# Side-chain changes in a minibinder against a MaoC-like dehydratase

The binder covered a largely nonpolar surface of helices, strands and loops, edged with arginines, on a putative bacterial dehydratase with a MaoC-like domain.

Target sequence: MPGRHFEDFCIGDVIESEGATLTDSQIMDFALRFDPQPFHMDAVAAADGPFQGLIASGFHTLSLTFRLIRDTGIITGTSLGGSGMDELRWLRPVRPGDTIRARVEVVETIPSRRGDRGTVRLAYTTLNQRGEPVMTCIMNHIVAGRTVAV

The starting design was a helical minibinder of 92 residues: SNQVEKDLDYLEKLVKEEKYEEFKDKYQEIIKKNDISDDDKEFLYFFLDLVKGAYKDYEKNKGDGPKKQGKRQMVVGFMGMAAFLLREIANQ

Here is the predicted structure of the unmutated complex.
Amino acid sequence: MPGRHFEDFCIGDVIESEGATLTDSQIMDFALRFDPQPFHMDAVAAADGPFQGLIASGFHTLSLTFRLIRDTGIITGTSLGGSGMDELRWLRPVRPGDTIRARVEVVETIPSRRGDRGTVRLAYTTLNQRGEPVMTCIMNHIVAGRTVAV
Amino acid sequence: SNQVEKDLDYLEKLVKEEKYEEFKDKYQEIIKKNDISDDDKEFLYFFLDLVKGAYKDYEKNKGDGPKKQGKRQMVVGFMGMAAFLLREIANQ
């Protein structure tokens, strides 16, 4: 089933993903490969560090957030790409055993001059299992308009 | 396959070595060489655009102070994100 076309997005619409639980092995595997900081990959050092335990890389959290929203199907077959990300903030640590899920809200829709597509600005909030925001950003999605007969 | 794992391992080495230009070329190569759906390609190219954007921002910042280093860290972070997602999709 195709996702929404540009015209189907209304300012204030909210879409929510399923959850994903992060384990200590996943956190350490990501860090060893992509973000090798002691507080992401060394449980002993992390316990005595500024976060008092292992935390996930912010980029790990960001990656999962986008995956979770993509998996909702909201732009399946209608995405024409992205034009950037604004106001990325990591608000709280994500720890082994935490479950995150993503919420997006449509905050702006900008039709193209040609009328065949538009930019949908989605405000992402990643929430932990207690409903606390751990990450926020605004993503610019380029979305196809409805196909008129060809 | 064993070749896609070797390619992904090499891509991750490029992240650790902070080699943007080689990362960009290798990332696209892996996408083209493997049977990845059009939807997954759009998803993966979206993140390559984020890496490219971060790199352009990094290049604009002259000098070698903390601001330049922070922008460099953003480039490497987005490279890691893109590589993670590519491995997840290639192993589906």

All structures were computed, and every statement about binding is a prediction drawn from a modelled interface, not a measurement. Each mutant was made from the running best, initially the starting design, and compared with it.

## Contacts around the target's F34, R70 and M139

The first mutant combined F46Y and F84D. The binder's F46, on helix 3, had rested against the target's G82 and M139, and its F84, on helix 4, against the target's F30 and F34. The pair was predicted to diminish binding greatly, and no reliable placement of the binder emerged. Putting a carboxylate among aromatic rings was probably costly, although its effect could not be separated from that of the tyrosine hydroxyl.

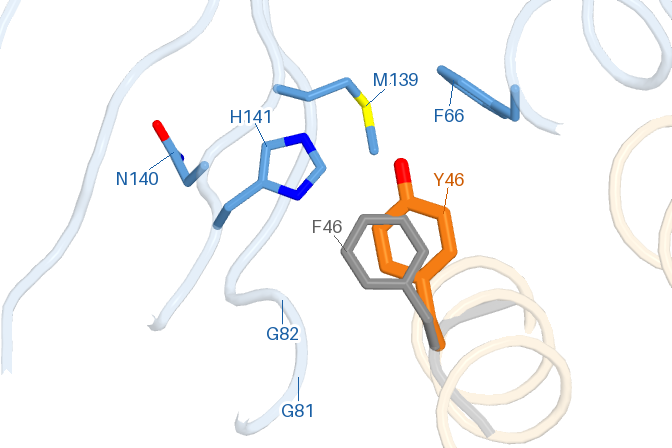
F46Y is overlaid on the earlier pose near the target's G82, M139 and H141, with the old side chain gray, the new one orange and target residues blue. Here and below, any dashes link polar atoms that lie close in one sampled model; the description keeps to bonds found in a majority of the models.

On helix 1, E12D shortened a glutamate that formed a salt bridge with the target's R33 and touched its F34. The change was predicted to be harmless but offered no gain, and it was not kept. Aspartate made both contacts, suggesting that either length of acidic side chain could serve here.

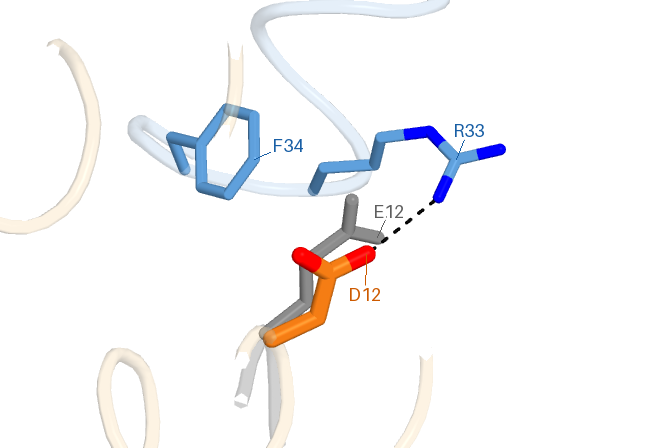
E12D is shown beside the target's R33 and F34.

D40I replaced the helix 3 aspartate that paired with the target's R70. The calculation strongly disfavored it, and the bound arrangement became uncertain. Isoleucine could not form the salt bridge, and it also brought a bulky, branched, nonpolar group next to a charge. Either might have mattered.

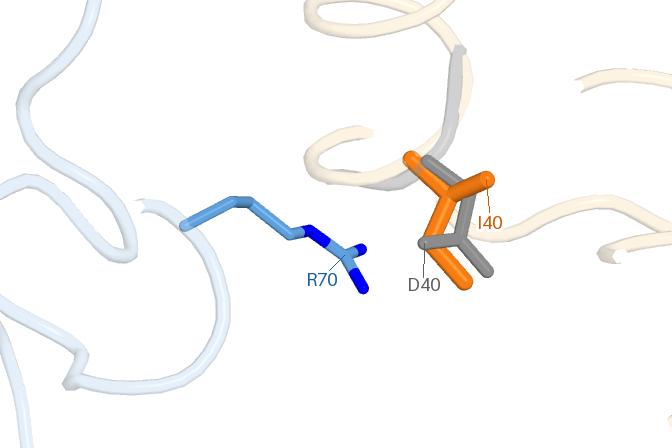
D40I is overlaid on the earlier pose beside the target's R70.

On helix 4, A83L enlarged an alanine that lay against the target's F34. The modelled interface deteriorated sharply, leaving no dependable contacts to inspect. The space beside the ring may have admitted a methyl group but not a leucine.

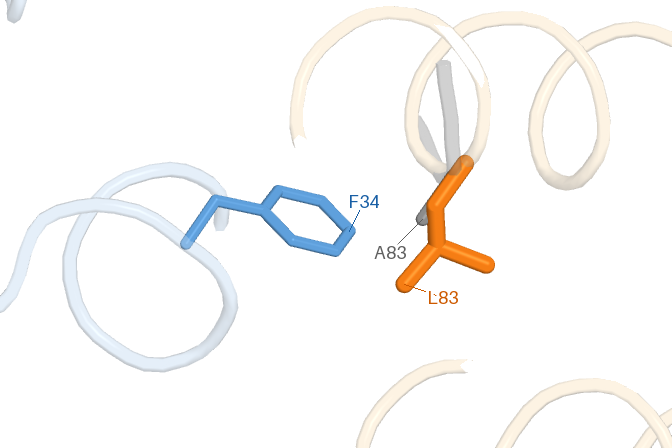
A83L is shown next to the target's F34.

The next mutant joined F46I, at the binder's contact with the target's G82 and M139, to G77I, at a helix 4 glycine that only grazed the target's F59. Together they were predicted to be very harmful, and the binder could not be positioned with confidence. Loss of a flat ring at one site or crowding at the other could have been responsible.

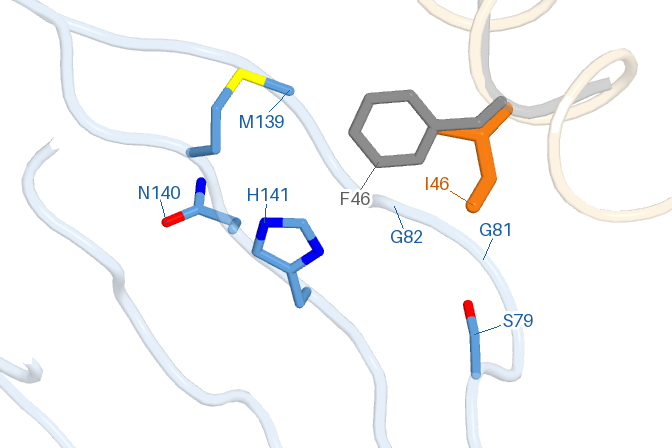
F46I is overlaid on the earlier pose near the target's G81, G82, M139 and H141.

F84V changed only the binder ring that met the target's F30 and F34. Predicted binding fell steeply, with no well-defined complex. Valine was probably too short to reach across both target rings. It preserved the nonpolar character, so the position appeared to need size or aromatic shape as well.

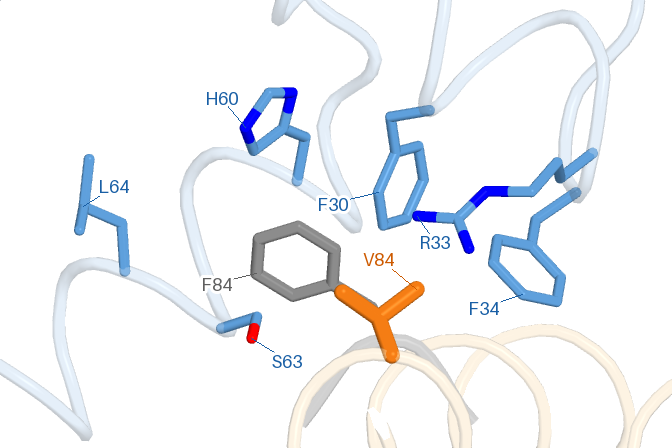
F84V is shown among the target's F30, F34, H60 and S63.

## Helix 4 and the surface around the target's F59

G77V added a side chain where the binder's glycine had just brushed the target's F59. This mutant was heavily disfavored by the calculation and gave no trustworthy pose. Glycine may have let helix 4 approach the target more closely than a branched residue would allow, which would also fit the earlier mutant containing G77I.

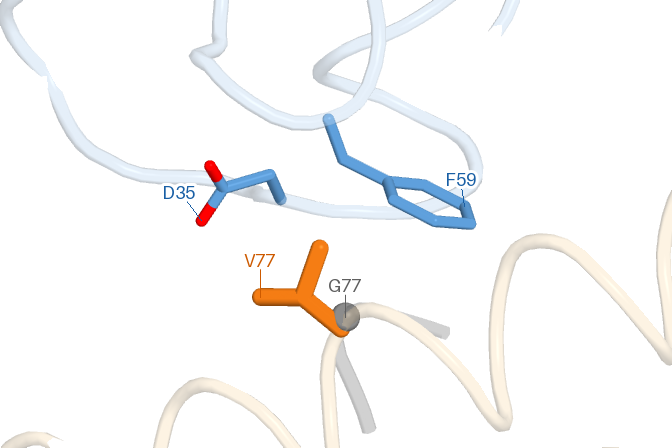
G77V is shown near the target's D35 and F59.

D40E and G77A were tested together, lengthening the binder's partner for the target's R70 and adding a methyl group close to the target's F59. The combination was predicted to diminish binding severely, and the starting design remained the running best. No reliable contacts were available to assign the cause. Even alanine might have crowded position 77, or glutamate might have fitted poorly at position 40.

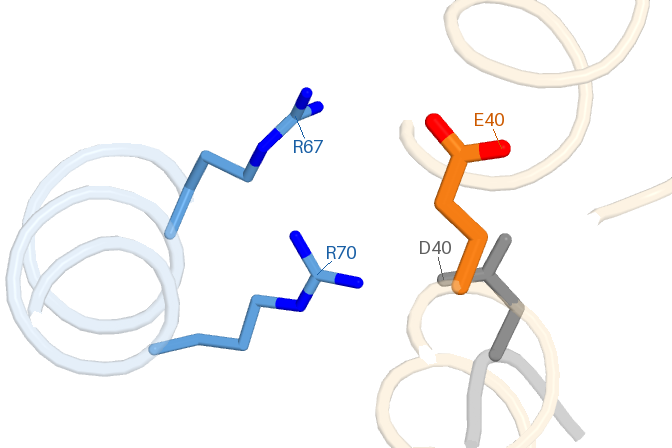
D40E is shown with the target's R67 and R70.

F78L reduced a helix 4 residue that contacted the target's F59, L62 and M85. It was predicted to boost binding greatly, and the mutant became the running best. Leucine retained the contact with F59, while the binder's M74 gained one with the target's L88 and its F84 gained one with the target's H60. Although the new residue itself touched less of the target, removing an oversized ring may have let the rest of the helix settle.

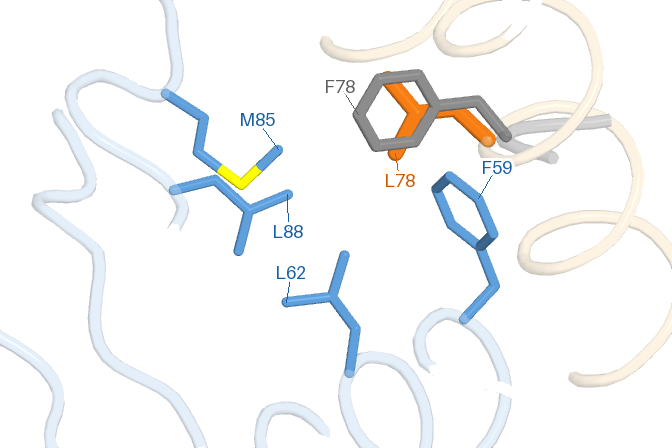
F78L is shown among the target's F59, L62, M85 and L88.

One turn along the helix, M81V replaced a methionine lying against the target's L62, S63 and F66. The modelled interface improved, and the change was carried forward with F78L. Valine sat against the target's F59 and S63, and the binder's L50 picked up contact with the target's F66. Meanwhile, the binder's M74 and L78 lost contact with the target's W90 and F59, respectively. A compact side chain may have fitted better, but this mixed exchange of contacts did not clearly explain the gain.

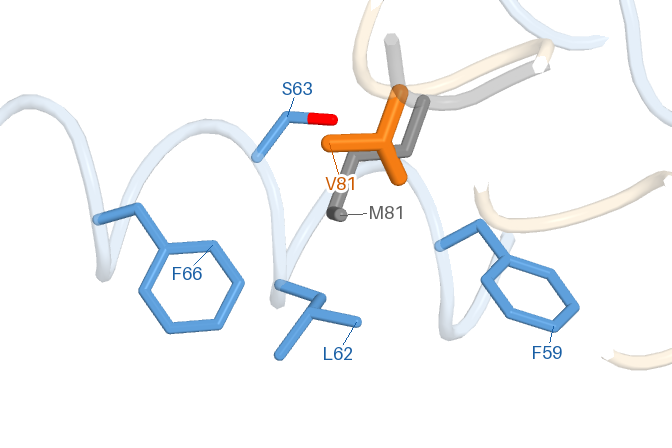
M81V is shown with the target's F59, L62, S63 and F66.

Near the end of helix 4, I89V trimmed a residue that had no persistent contact with the target. The calculation was indifferent to it, and isoleucine was retained. Valine made no lasting contact either, consistent with a position outside the packed interface.

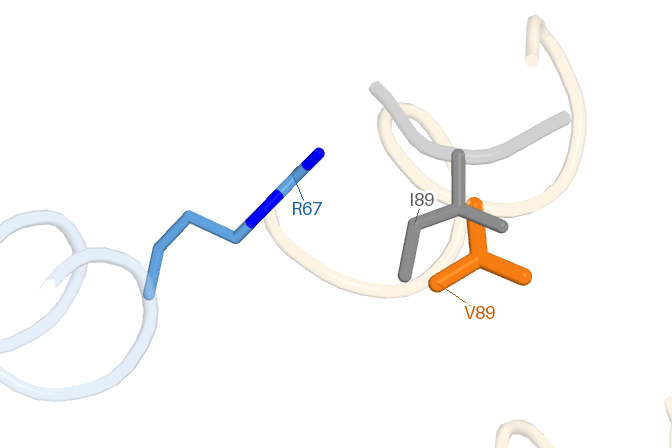
I89V is shown with the target's R67.

A83K put a long, positively charged side chain in place of the binder alanine that touched the target's F34. It was predicted to be highly harmful, and no convincing complex resulted. Repulsion from the target's nearby R33 may have contributed, but uncharged leucine had also fared badly, so lack of room was the simpler explanation for both.

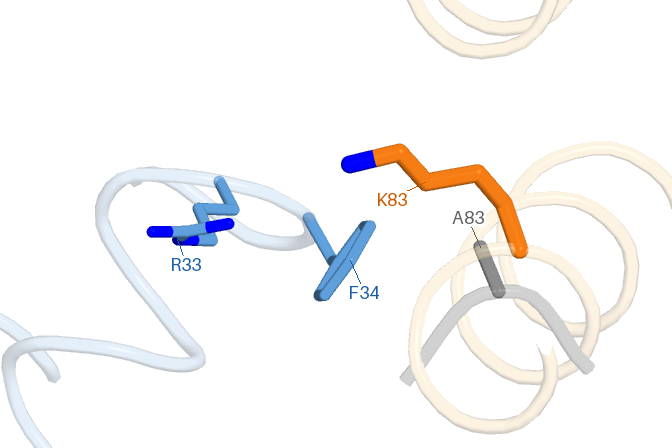
A83K is shown beside the target's R33 and F34.

## Packing against the target's F66

E5Q altered a helix 1 residue with no regular target partner, and in the same mutant F47L altered a helix 3 ring that leaned on the target's F66. The calculation favored the pair, and both changes entered the running best. L47 still touched F66, while Q5 remained without a partner. The binder's V81 now reached F66 too, and its Q92 formed a hydrogen bond with the target's R67. The smaller leucine plausibly allowed closer packing, although neither change was tested alone and the lost charge at position 5 could also have contributed.

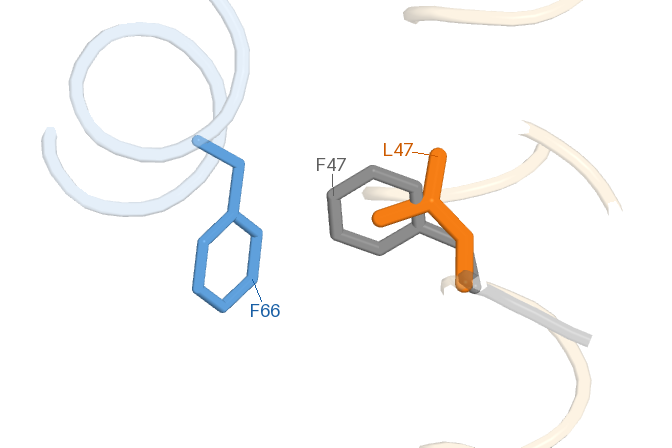
F47L is shown against the target's F66.

M74V and V81Q were then combined on helix 4. M74 had touched the target's F59 and L88, and V81 its F59, S63 and F66. The modelled interface deteriorated drastically, and the binder's placement was no longer reliable. Glutamine may have buried a polar amide in a mostly nonpolar patch, or valine at position 74 may have lacked methionine's reach.

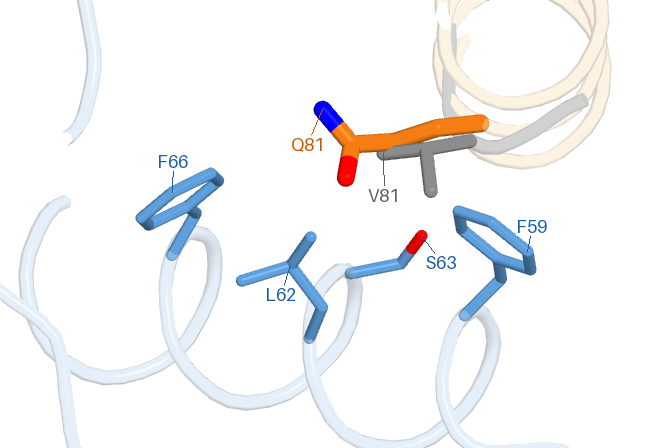
V81Q is shown among the target's F59, L62, S63 and F66.

## The polar periphery

N2D introduced a negative charge near the binder's N terminus, where asparagine had made no stable contact with the target. Predicted binding was essentially unchanged, and the running best stood. Aspartate likewise found no partner, presumably because it lay too far from the target.

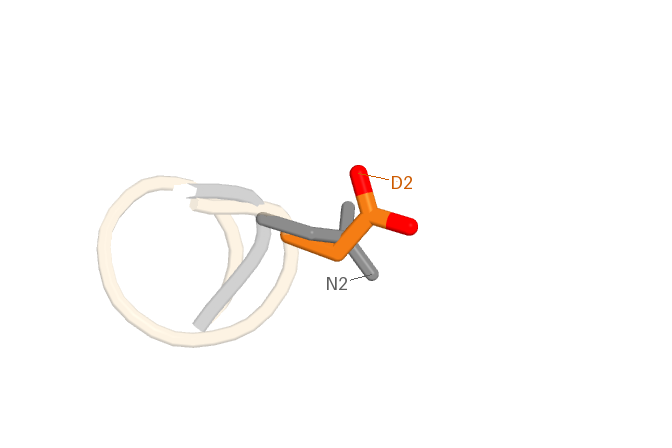
N2D is shown with no target residue close enough to be drawn.

D40A removed the binder carboxylate that formed a salt bridge with the target's R70. The change was predicted to be harmless, though without benefit, and was not adopted. Alanine made only glancing contact with R70, but the binder's neighboring D39 took over the salt bridge. The binder's E88 also paired with the target's R67, which lost its hydrogen bond to the binder's Q92. An acid at position 40 thus appeared dispensable in this design. The earlier penalty for D40I may have reflected isoleucine's bulk and shape, although that mutant was made in a different background.

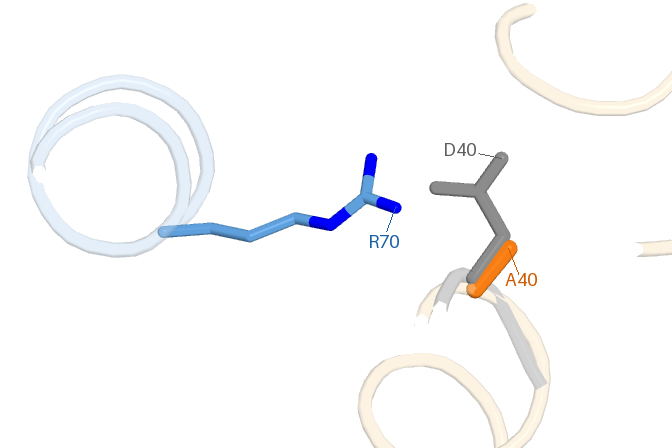
D40A is shown beside the target's R70.

## The interface as a whole

The best design overall carried E5Q, F47L, F78L and M81V, and the calculation strongly favored it over the start, with a confidently modelled interface.

Its sequence was: SNQVQKDLDYLEKLVKEEKYEEFKDKYQEIIKKNDISDDDKEFLYFLLDLVKGAYKDYEKNKGDGPKKQGKRQMVVGLMGVAAFLLREIANQ

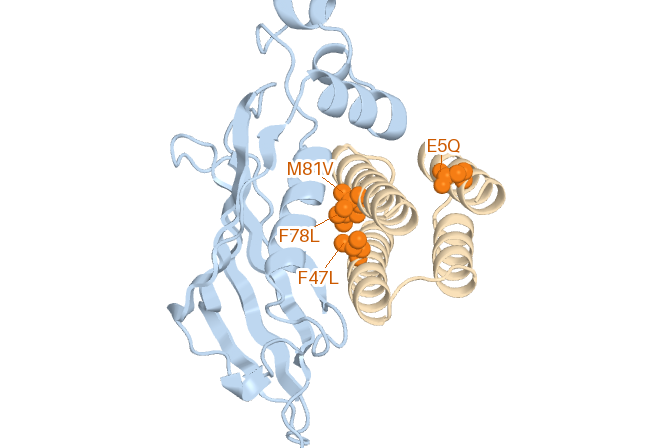
The whole final complex is shown with the target pale blue, the binder pale orange and the side chains that differ from the start as orange spheres.

Helices 3 and 4 carried most of the modelled interface. On helix 3, the binder's F43, L47 and L50 gathered around the target's F66, while F46 lay across the target's G81, G82, M139 and H141. On helix 4, the binder's M74, L78 and V81 covered the patch including the target's F59, M85 and L88, and A83 and F84 met the target's F34. Salt bridges at the edges joined the binder's E12 and D40 to the target's R33 and R70, respectively.

For this target, the predictions favored nonpolar side chains matched to the available space: leucine over phenylalanine at binder position 78, valine over methionine at 81 and, on the evidence of a paired change, leucine at 47. They also favored keeping glycine at 77, alanine at 83 and the large ring of phenylalanine at 84. Retaining F46 and M74 was the cautious choice, since their replacements appeared only in disfavored pairs. The edges were more permissive, accepting either acid at 12 and, with a neighboring acid available, alanine at 40. The predictions argued against added bulk at 77 or 83, a small residue at 84, isoleucine at 40 and, less certainly, polar or charged groups in the nonpolar contacts at 81 and 84.